Mutating a nanobody against a Hymenobacter core-binding domain protein

The starting design is a nanobody whose CDR2 and CDR3 loops rest on a mostly helical patch of its target, a core-binding (CB) domain-containing protein from Hymenobacter. However plausible they look, all structures and binding effects here are computed, not measured.

Target sequence: MLHTAAFTTWMLNQGYPPKTPRAYLRDIERAVARTGVALEPISVANTNQLLHRIDNESLARTRKQISNDKSAVNCYHEFRTGLALPGYKRRGAQLAAAV

Starting nanobody: QVQLVESGGGLVQAGDSLRLSCAASGRTFSINAMAWFRQAPGKEREFVAAINWYIGDTYYADSVRGRFTISKDNAKNTVNLRMNSLKSEDTAIYYCAAATRAITAERLGPGYFDYWGQGTQVTVSS

Predicted complex (target, then binder):
Amino acid sequence: MLHTAAFTTWMLNQGYPPKTPRAYLRDIERAVARTGVALEPISVANTNQLLHRIDNESLARTRKQISNDKSAVNCYHEFRTGLALPGYKRRGAQLAAAV
Amino acid sequence: QVQLVESGGGLVQAGDSLRLSCAASGRTFSINAMAWFRQAPGKEREFVAAINWYIGDTYYADSVRGRFTISKDNAKNTVNLRMNSLKSEDTAIYYCAAATRAITAERLGPGYFDYWGQGTQVTVSS
Repeated sequence: MLHTAAFTTWMLNQGYPPKTPRAYLRDIERAVARTGVALEPISVANTNQLLHRIDNESLARTRKQISNDKSAVNCYHEFRTGLALPGYKRRGAQLAAAV
Repeated sequence: QVQLVESGGGLVQAGDSLRLSCAASGRTFSINAMAWFRQAPGKEREFVAAINWYIGDTYYADSVRGRFTISKDNAKNTVNLRMNSLKSEDTAIYYCAAATRAITAERLGPGYFDYWGQGTQVTVSS
């Protein structure tokens, strides 16, 4: 069960555009439904498993669709843990700011 | 920036209770977690308790678990530490700290916290 309200509030306070939280939540929820990989309870293992399944969709989905899903999943992981996973960087108004 | 101001410290007897408060001001929207640390003379600053702001999950040092309770007041951007059954070993300067990132059980050291208060003295007489 995603922490949808808390994630939305956090994203807005991080400076993400007003519509981005809803878009990210939609992308995550559809990715979870599509892959069968749960993101909660949060862990590096669960997050990496979901990201791996999204990457393996390259025959069925565009690079942009895959990139958008991965951005949303990584953003949620960072919200939950304070950790940006290796190889991923924030998007939106907070990309240039050190945390 | 974020400013943190502790209050509620003082001299009490063993077995007493005390409530510390920490008020945050400034860019409080950037706060993701708040914590209490303490430092006794000649010792390293040690973790006491923490709370993630958005989710509300809490963490406690083993030495205080069951005796201390951390809580937050969202409307006032404050965190409180209720300290019950105080012992002489609890004597220390208590510092409020804030982090701009969420914390986990593995990341509770002082280096994960970006802002610090000036501290409030708690003295528990035996």

Numbering is sequential along each chain, not by an antibody scheme. In CDR2, Y54 lies against target T9 and W10 and hydrogen-bonds to target N13, while I55 meets target H3, F79 and R80. In CDR3, A102 and T104 rest on target T81, and R101 and R107 hydrogen-bond to the target backbone at G82 and T81, respectively.

Each mutant is made from the current lead, initially this nanobody, and compared with it. Its mutations carry forward only if it becomes the lead.

With Y54F and R101Y, the modelled complex seems far more loosely bound. F54 lacks the hydroxyl suited to bonding with target N13, and Y101 replaces the arginine that bonded to target G82. No reliable pose emerges to show which matters more.

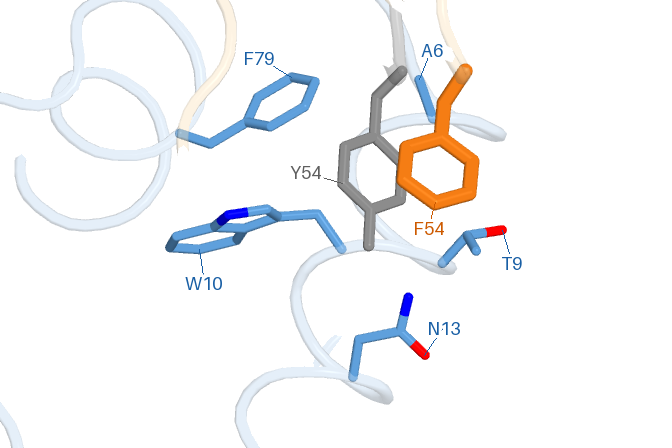
Y54F beside target A6, T9, W10, N13 and F79, with the old side chain gray, the new one orange and target residues blue. In every panel, a dashed line is a polar contact in that particular model; a bond that most other predictions lack is treated as absent in the text.

The predicted binding outcome for I55V with R101K is a gain. V55 keeps target H3 and F79 but lets go of R80, and K101 stays against target G82 without the hydrogen bond. These reduced contacts do not explain the gain. This mutant becomes the current lead.

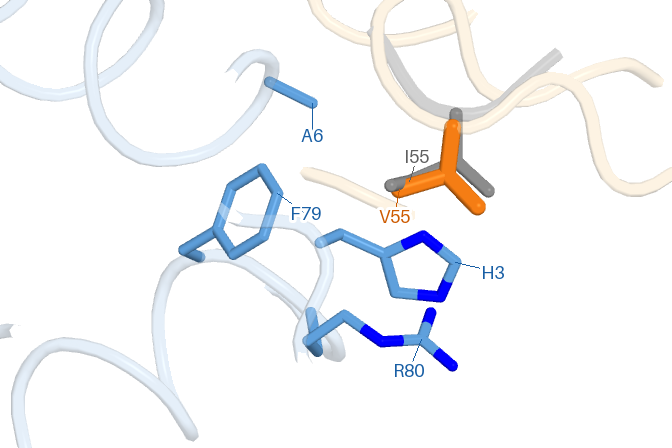
I55V beside target H3, A6, F79 and R80.

If K101R and I103L are introduced, the predicted verdict is severe impairment. R101 reaches target L83 as well as G82, and position 103 only grazes target R80 with either side chain, so the contacts offer no clear cause.

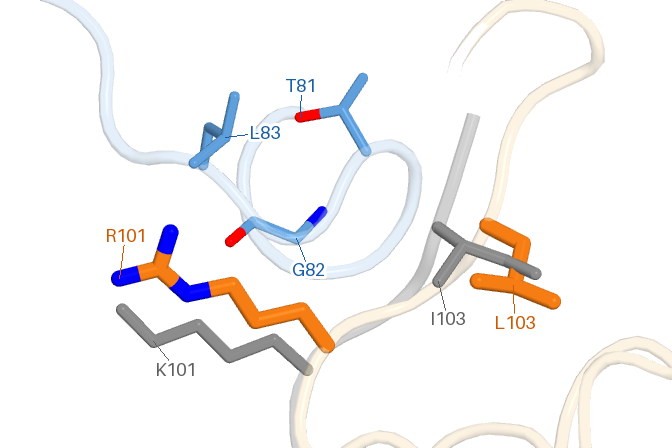
K101R and I103L near target T81, G82 and L83.

With R27E and V55Y, predicted binding is much looser. R27, in CDR1, only brushes target V99, whereas V55 sits against target H3 and F79. A tyrosine ring may crowd that spot, but the mutant's placement is uncertain, and the charge reversal could also matter.

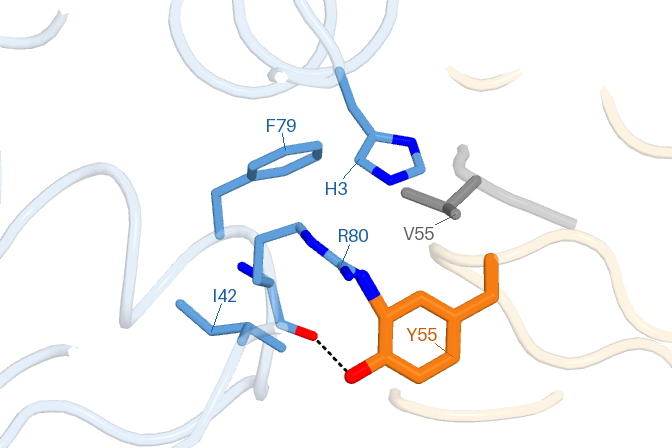
V55Y beside target H3, I42, F79 and R80.

The computed outcome for R107F with Y115M is a large loss. In the current lead, R107 leans on target L83 and Y115 has no lasting target contact. The mutant has no dependable pose, so altered CDR3 shape is only one possible cause.

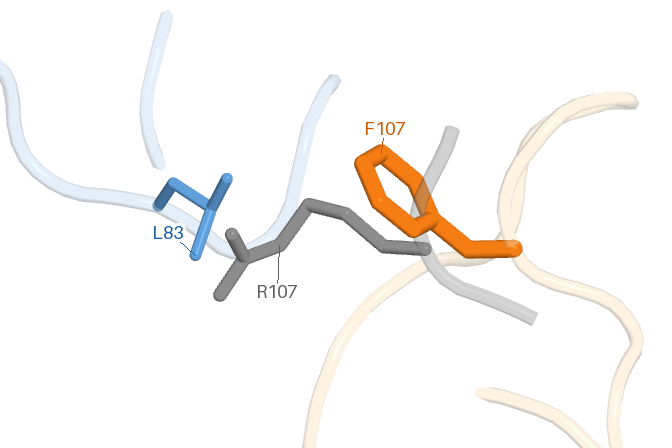
R107F beside target L83.

If V55S and I103L are made, binding is expected to suffer badly. Small, polar serine probably cannot replace valine's nonpolar contact with target H3 and F79. However, the pose is unresolved, and I103L also appears in an earlier losing mutant.

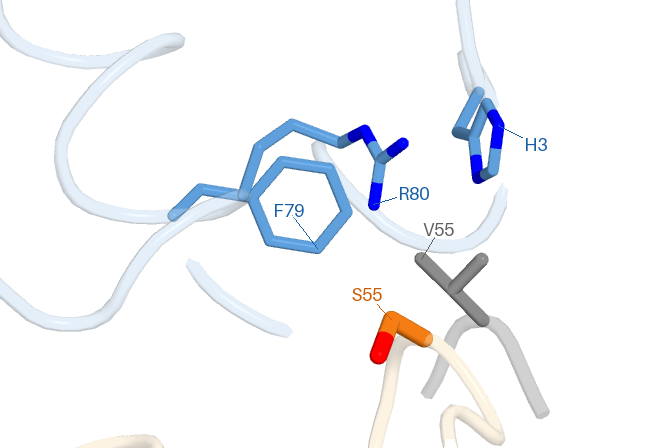
V55S beside target H3, F79 and R80.

With R27L and A102L, the modelled complex seems far less tightly bound. R27 barely reaches the target, while A102 sets its methyl group against target T81. Leucine may be too bulky there, though no trustworthy pose confirms it.

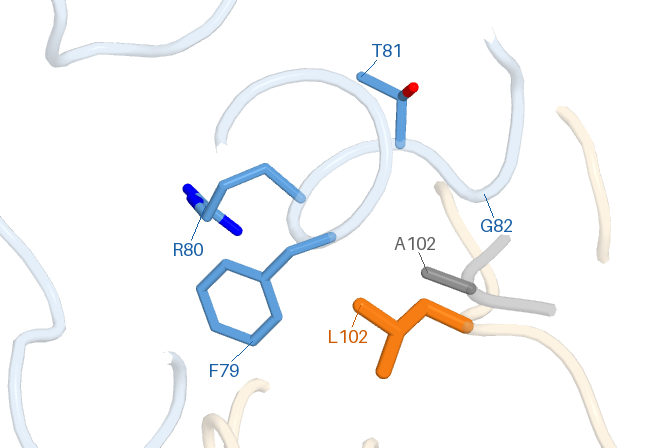
A102L near target F79, R80, T81 and G82.

For V55P with R107K, the predicted outcome is a large loss. Proline may distort the loop that meets target H3 and F79, while lysine keeps the charge but changes the shape beside target L83. The new contacts cannot be assigned reliably.

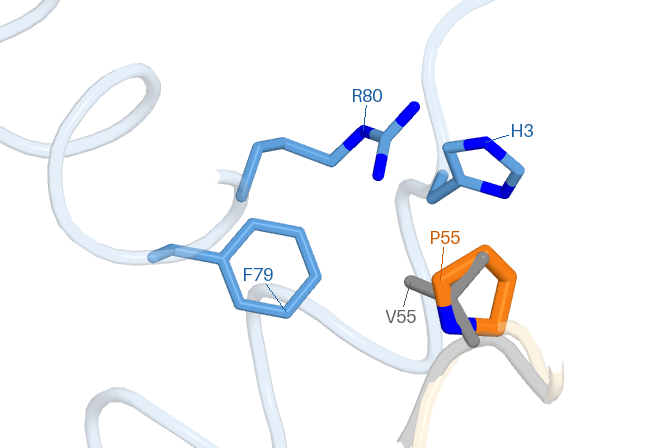
V55P laid onto the earlier design's pose, near target H3, F79 and R80.

If S30M and N32S are introduced, the predicted verdict is improvement. M30 grazes target A98, where serine had no steady contact, and S32 trades a hydrogen bond to target W10 for a light touch. Neither CDR1 change clearly explains the result. This mutant becomes the current lead.

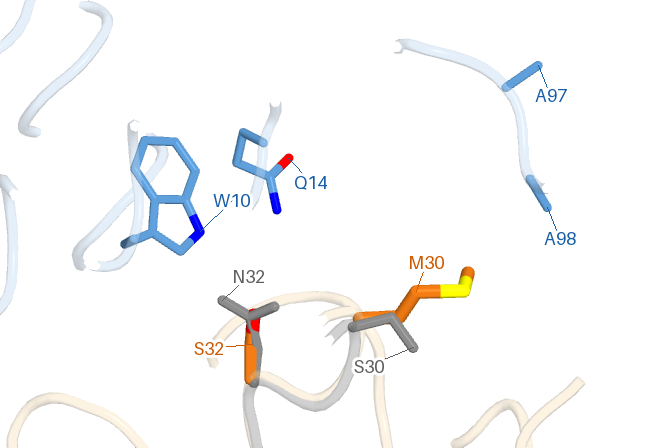
N32S and S30M near target W10, Q14, A97 and A98.

With F29S and A102I, computed binding is far looser. Serine gives up most of phenylalanine's contact with target N13. I102 touches target G82 as well as T81, while binder K101 loses G82, suggesting crowding. Binder R107 regains its hydrogen bond to the target T81 backbone, apparently without compensating.

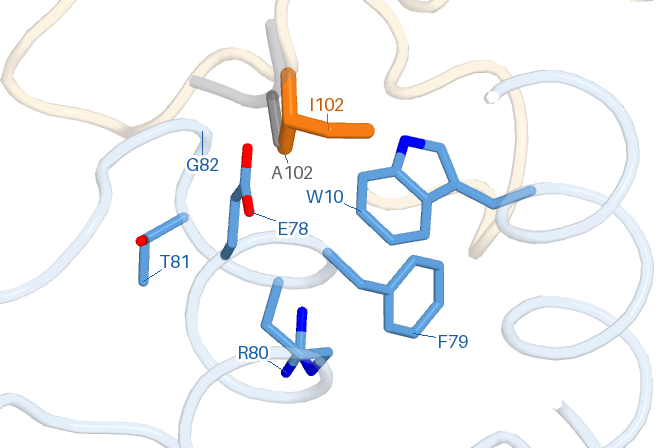
A102I near target W10, E78, F79, R80, T81 and G82.

The predicted outcome for M30R with K101R is a wash, so the current lead stays. Position 30 shifts its faint contact from target A98 to A96. R101 keeps target G82 and adds a salt bridge to target E78, and binder R107 bonds to the target T81 backbone. Repulsion between R101 and nearby target R90 may offset these additions.

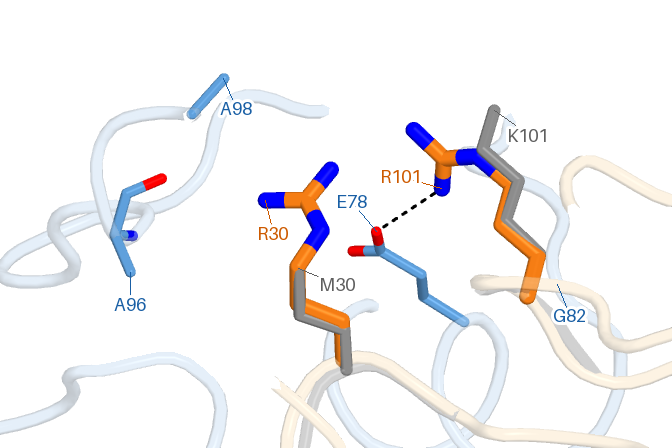
K101R and M30R near target E78, G82, A96 and A98.

If R27L and Y54E are made, binding is predicted to be greatly impaired. Y54 now covers target T9, W10 and F79 while bonding to N13. Glutamate probably suits that largely nonpolar surface poorly, although the mutant cannot be placed with confidence.

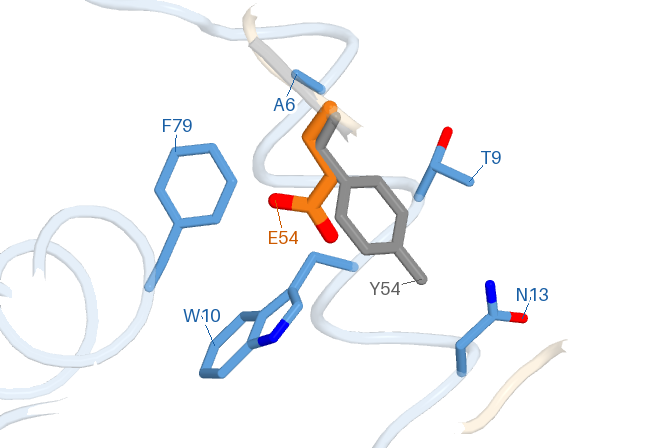
Y54E laid onto the earlier design's pose, near target A6, T9, W10, N13 and F79.

With F29I and R107T, the modelled complex seems more tightly bound. Isoleucine preserves the contact with target N13, and threonine drops arginine's glancing contacts with target T81 and G82. Shedding a long, little-used side chain may help, but neither mutation is tested alone. This mutant becomes the current lead.

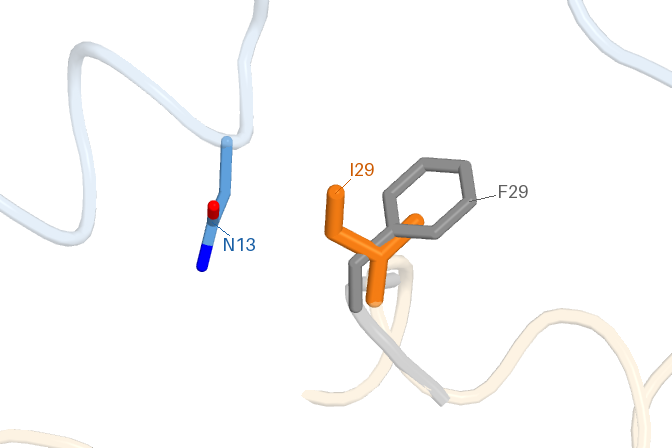
F29I beside target N13.

For D57R with K101G, the computed outcome is a large loss. Binder D57 forms a salt bridge with target R80, which arginine would probably repel, and glycine removes the side chain resting on target G82. No settled pose is available to test either explanation.

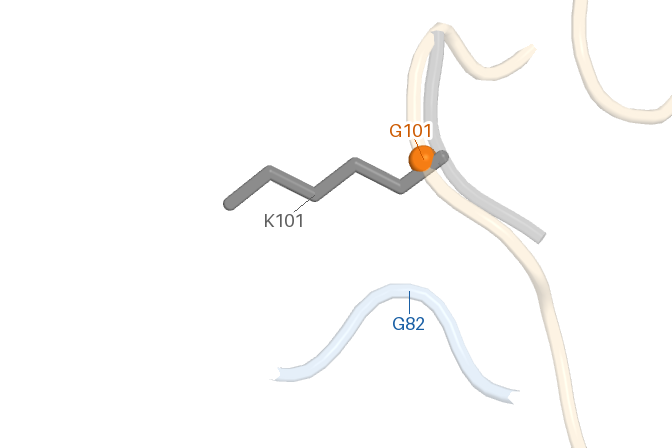
K101G laid onto the earlier design's pose, near target G82.

If R27L and T104G are introduced, the predicted verdict is severe impairment. L27 settles on target V99, G104 makes a backbone hydrogen bond with target T81, and the nanobody shifts. Its S32 and T100 gain hydrogen bonds to target W10 and Q14, but Y54 loses target F79, K101 loses target G82, and A102 moves from target T81 to F79. The new bonds seem a poor substitute for the old packing.

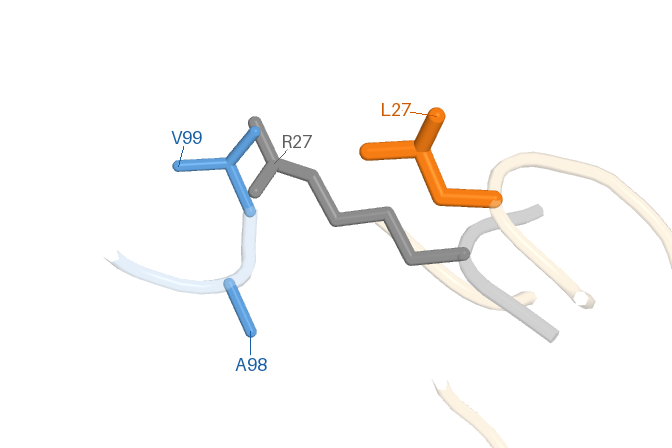
R27L beside target A98 and V99.

With R27I and A102M, predicted binding is much weaker. I27 makes fuller contact with target V99, but M102 leaves target T81 for F79. The longer side chain may not fit where alanine sits.

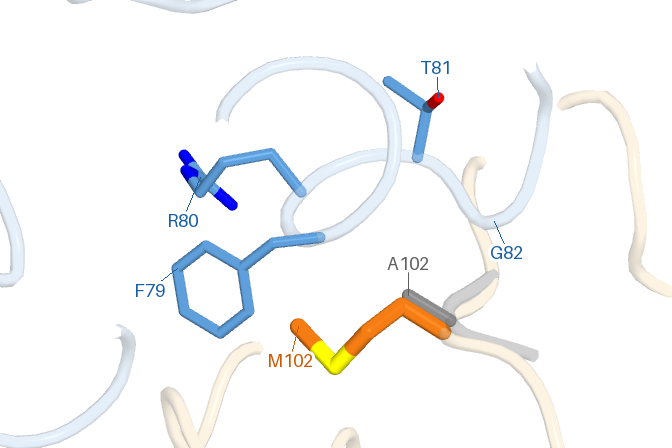
A102M near target F79, R80, T81 and G82.

The predicted outcome for S32Y with K101H is a large loss. Rings replace a small serine beside target W10 and a flexible lysine on target G82. Either might fit poorly, but the pose is too uncertain to tell.

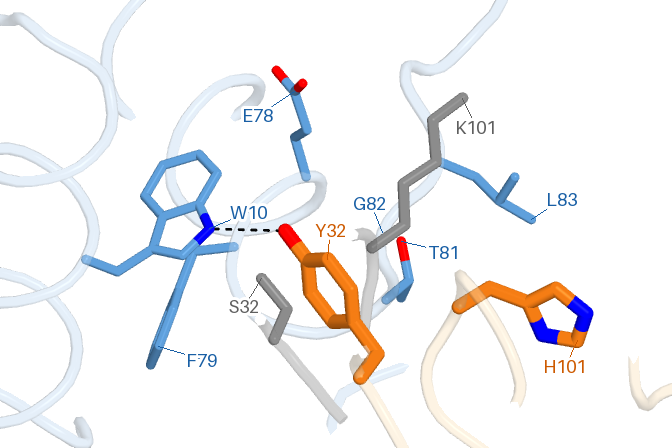
S32Y and K101H near target W10, E78, F79, T81, G82 and L83.

If Y54Q and T104S are made, binding is expected to weaken sharply. Glutamine can hydrogen-bond but has no ring to lay against target T9, W10 and F79, and serine lacks threonine's methyl beside target T81. Without a reliable pose, lost packing remains an inference.

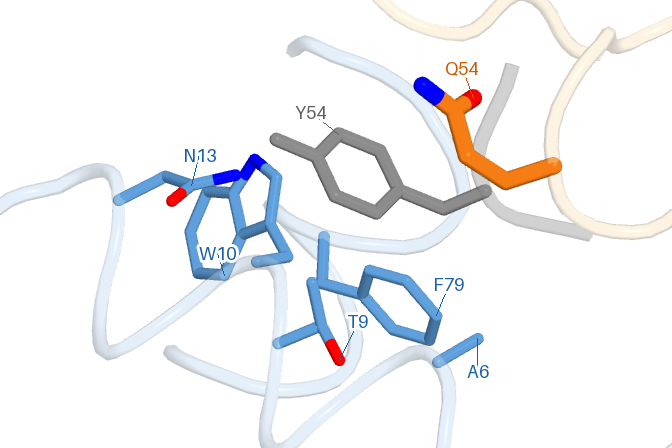
Y54Q beside target A6, T9, W10, N13 and F79.

With I29S and A102V, the modelled complex seems far more loosely bound. S29 still meets target N13, and V102 touches target R80 as well as T81. Yet Y54 loses target F79, D57 loses its salt bridge to target R80, and K101 loses target G82. Even valine may be large enough to push these contacts apart.

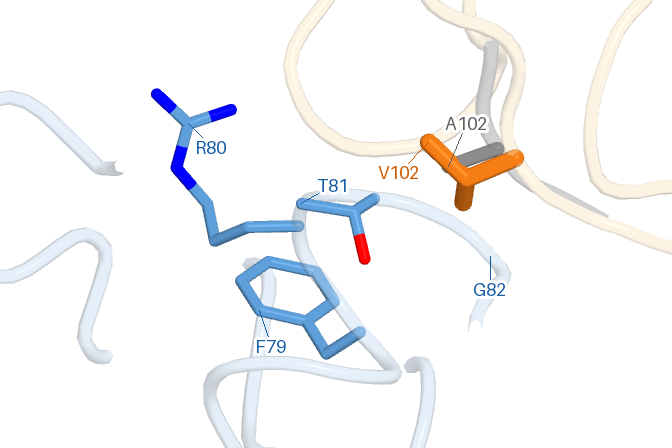
A102V near target F79, R80, T81 and G82.

The best design overall carries F29I, S30M, N32S, I55V, R101K and R107T. It is predicted to bind far better than the start, with a confidently modelled interface.

Final nanobody: QVQLVESGGGLVQAGDSLRLSCAASGRTIMISAMAWFRQAPGKEREFVAAINWYVGDTYYADSVRGRFTISKDNAKNTVNLRMNSLKSEDTAIYYCAAATKAITAETLGPGYFDYWGQGTQVTVSS

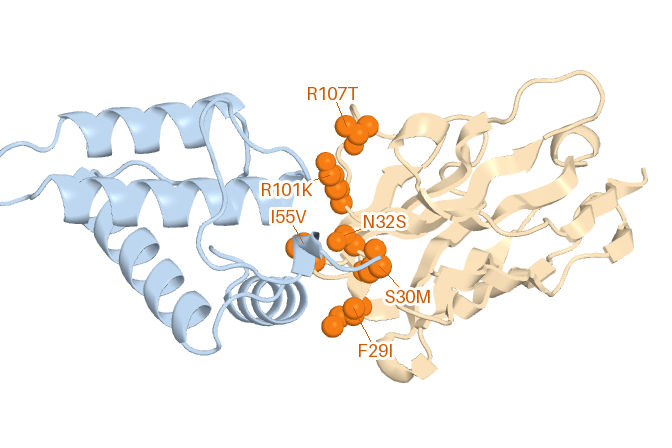
The final complex, with the target pale blue, the nanobody pale orange and side chains that differ from the start as orange spheres.

The predictions favor a binder that holds this target through CDR2 and CDR3. In CDR2, that means tyrosine at 54 to cover target T9, W10 and F79 and bond to N13, a compact nonpolar residue at 55 against target H3 and F79, and a negative charge at 57 facing target R80. In CDR3, it means alanine at 102 and threonine at 104 on target T81, with lysine at 101 on target G82, where arginine is sometimes tolerated. CDR1 adds a nonpolar residue at 29 against target N13.

Because the mutations come in pairs, rules for single positions are tentative. Still, the predictions disfavor every mutant that replaces binder Y54 or R27, enlarges A102, or puts tyrosine, serine or proline at 55. They favor preserving the close fit around target F79, T81 and G82 over adding hydrogen bonds at its expense.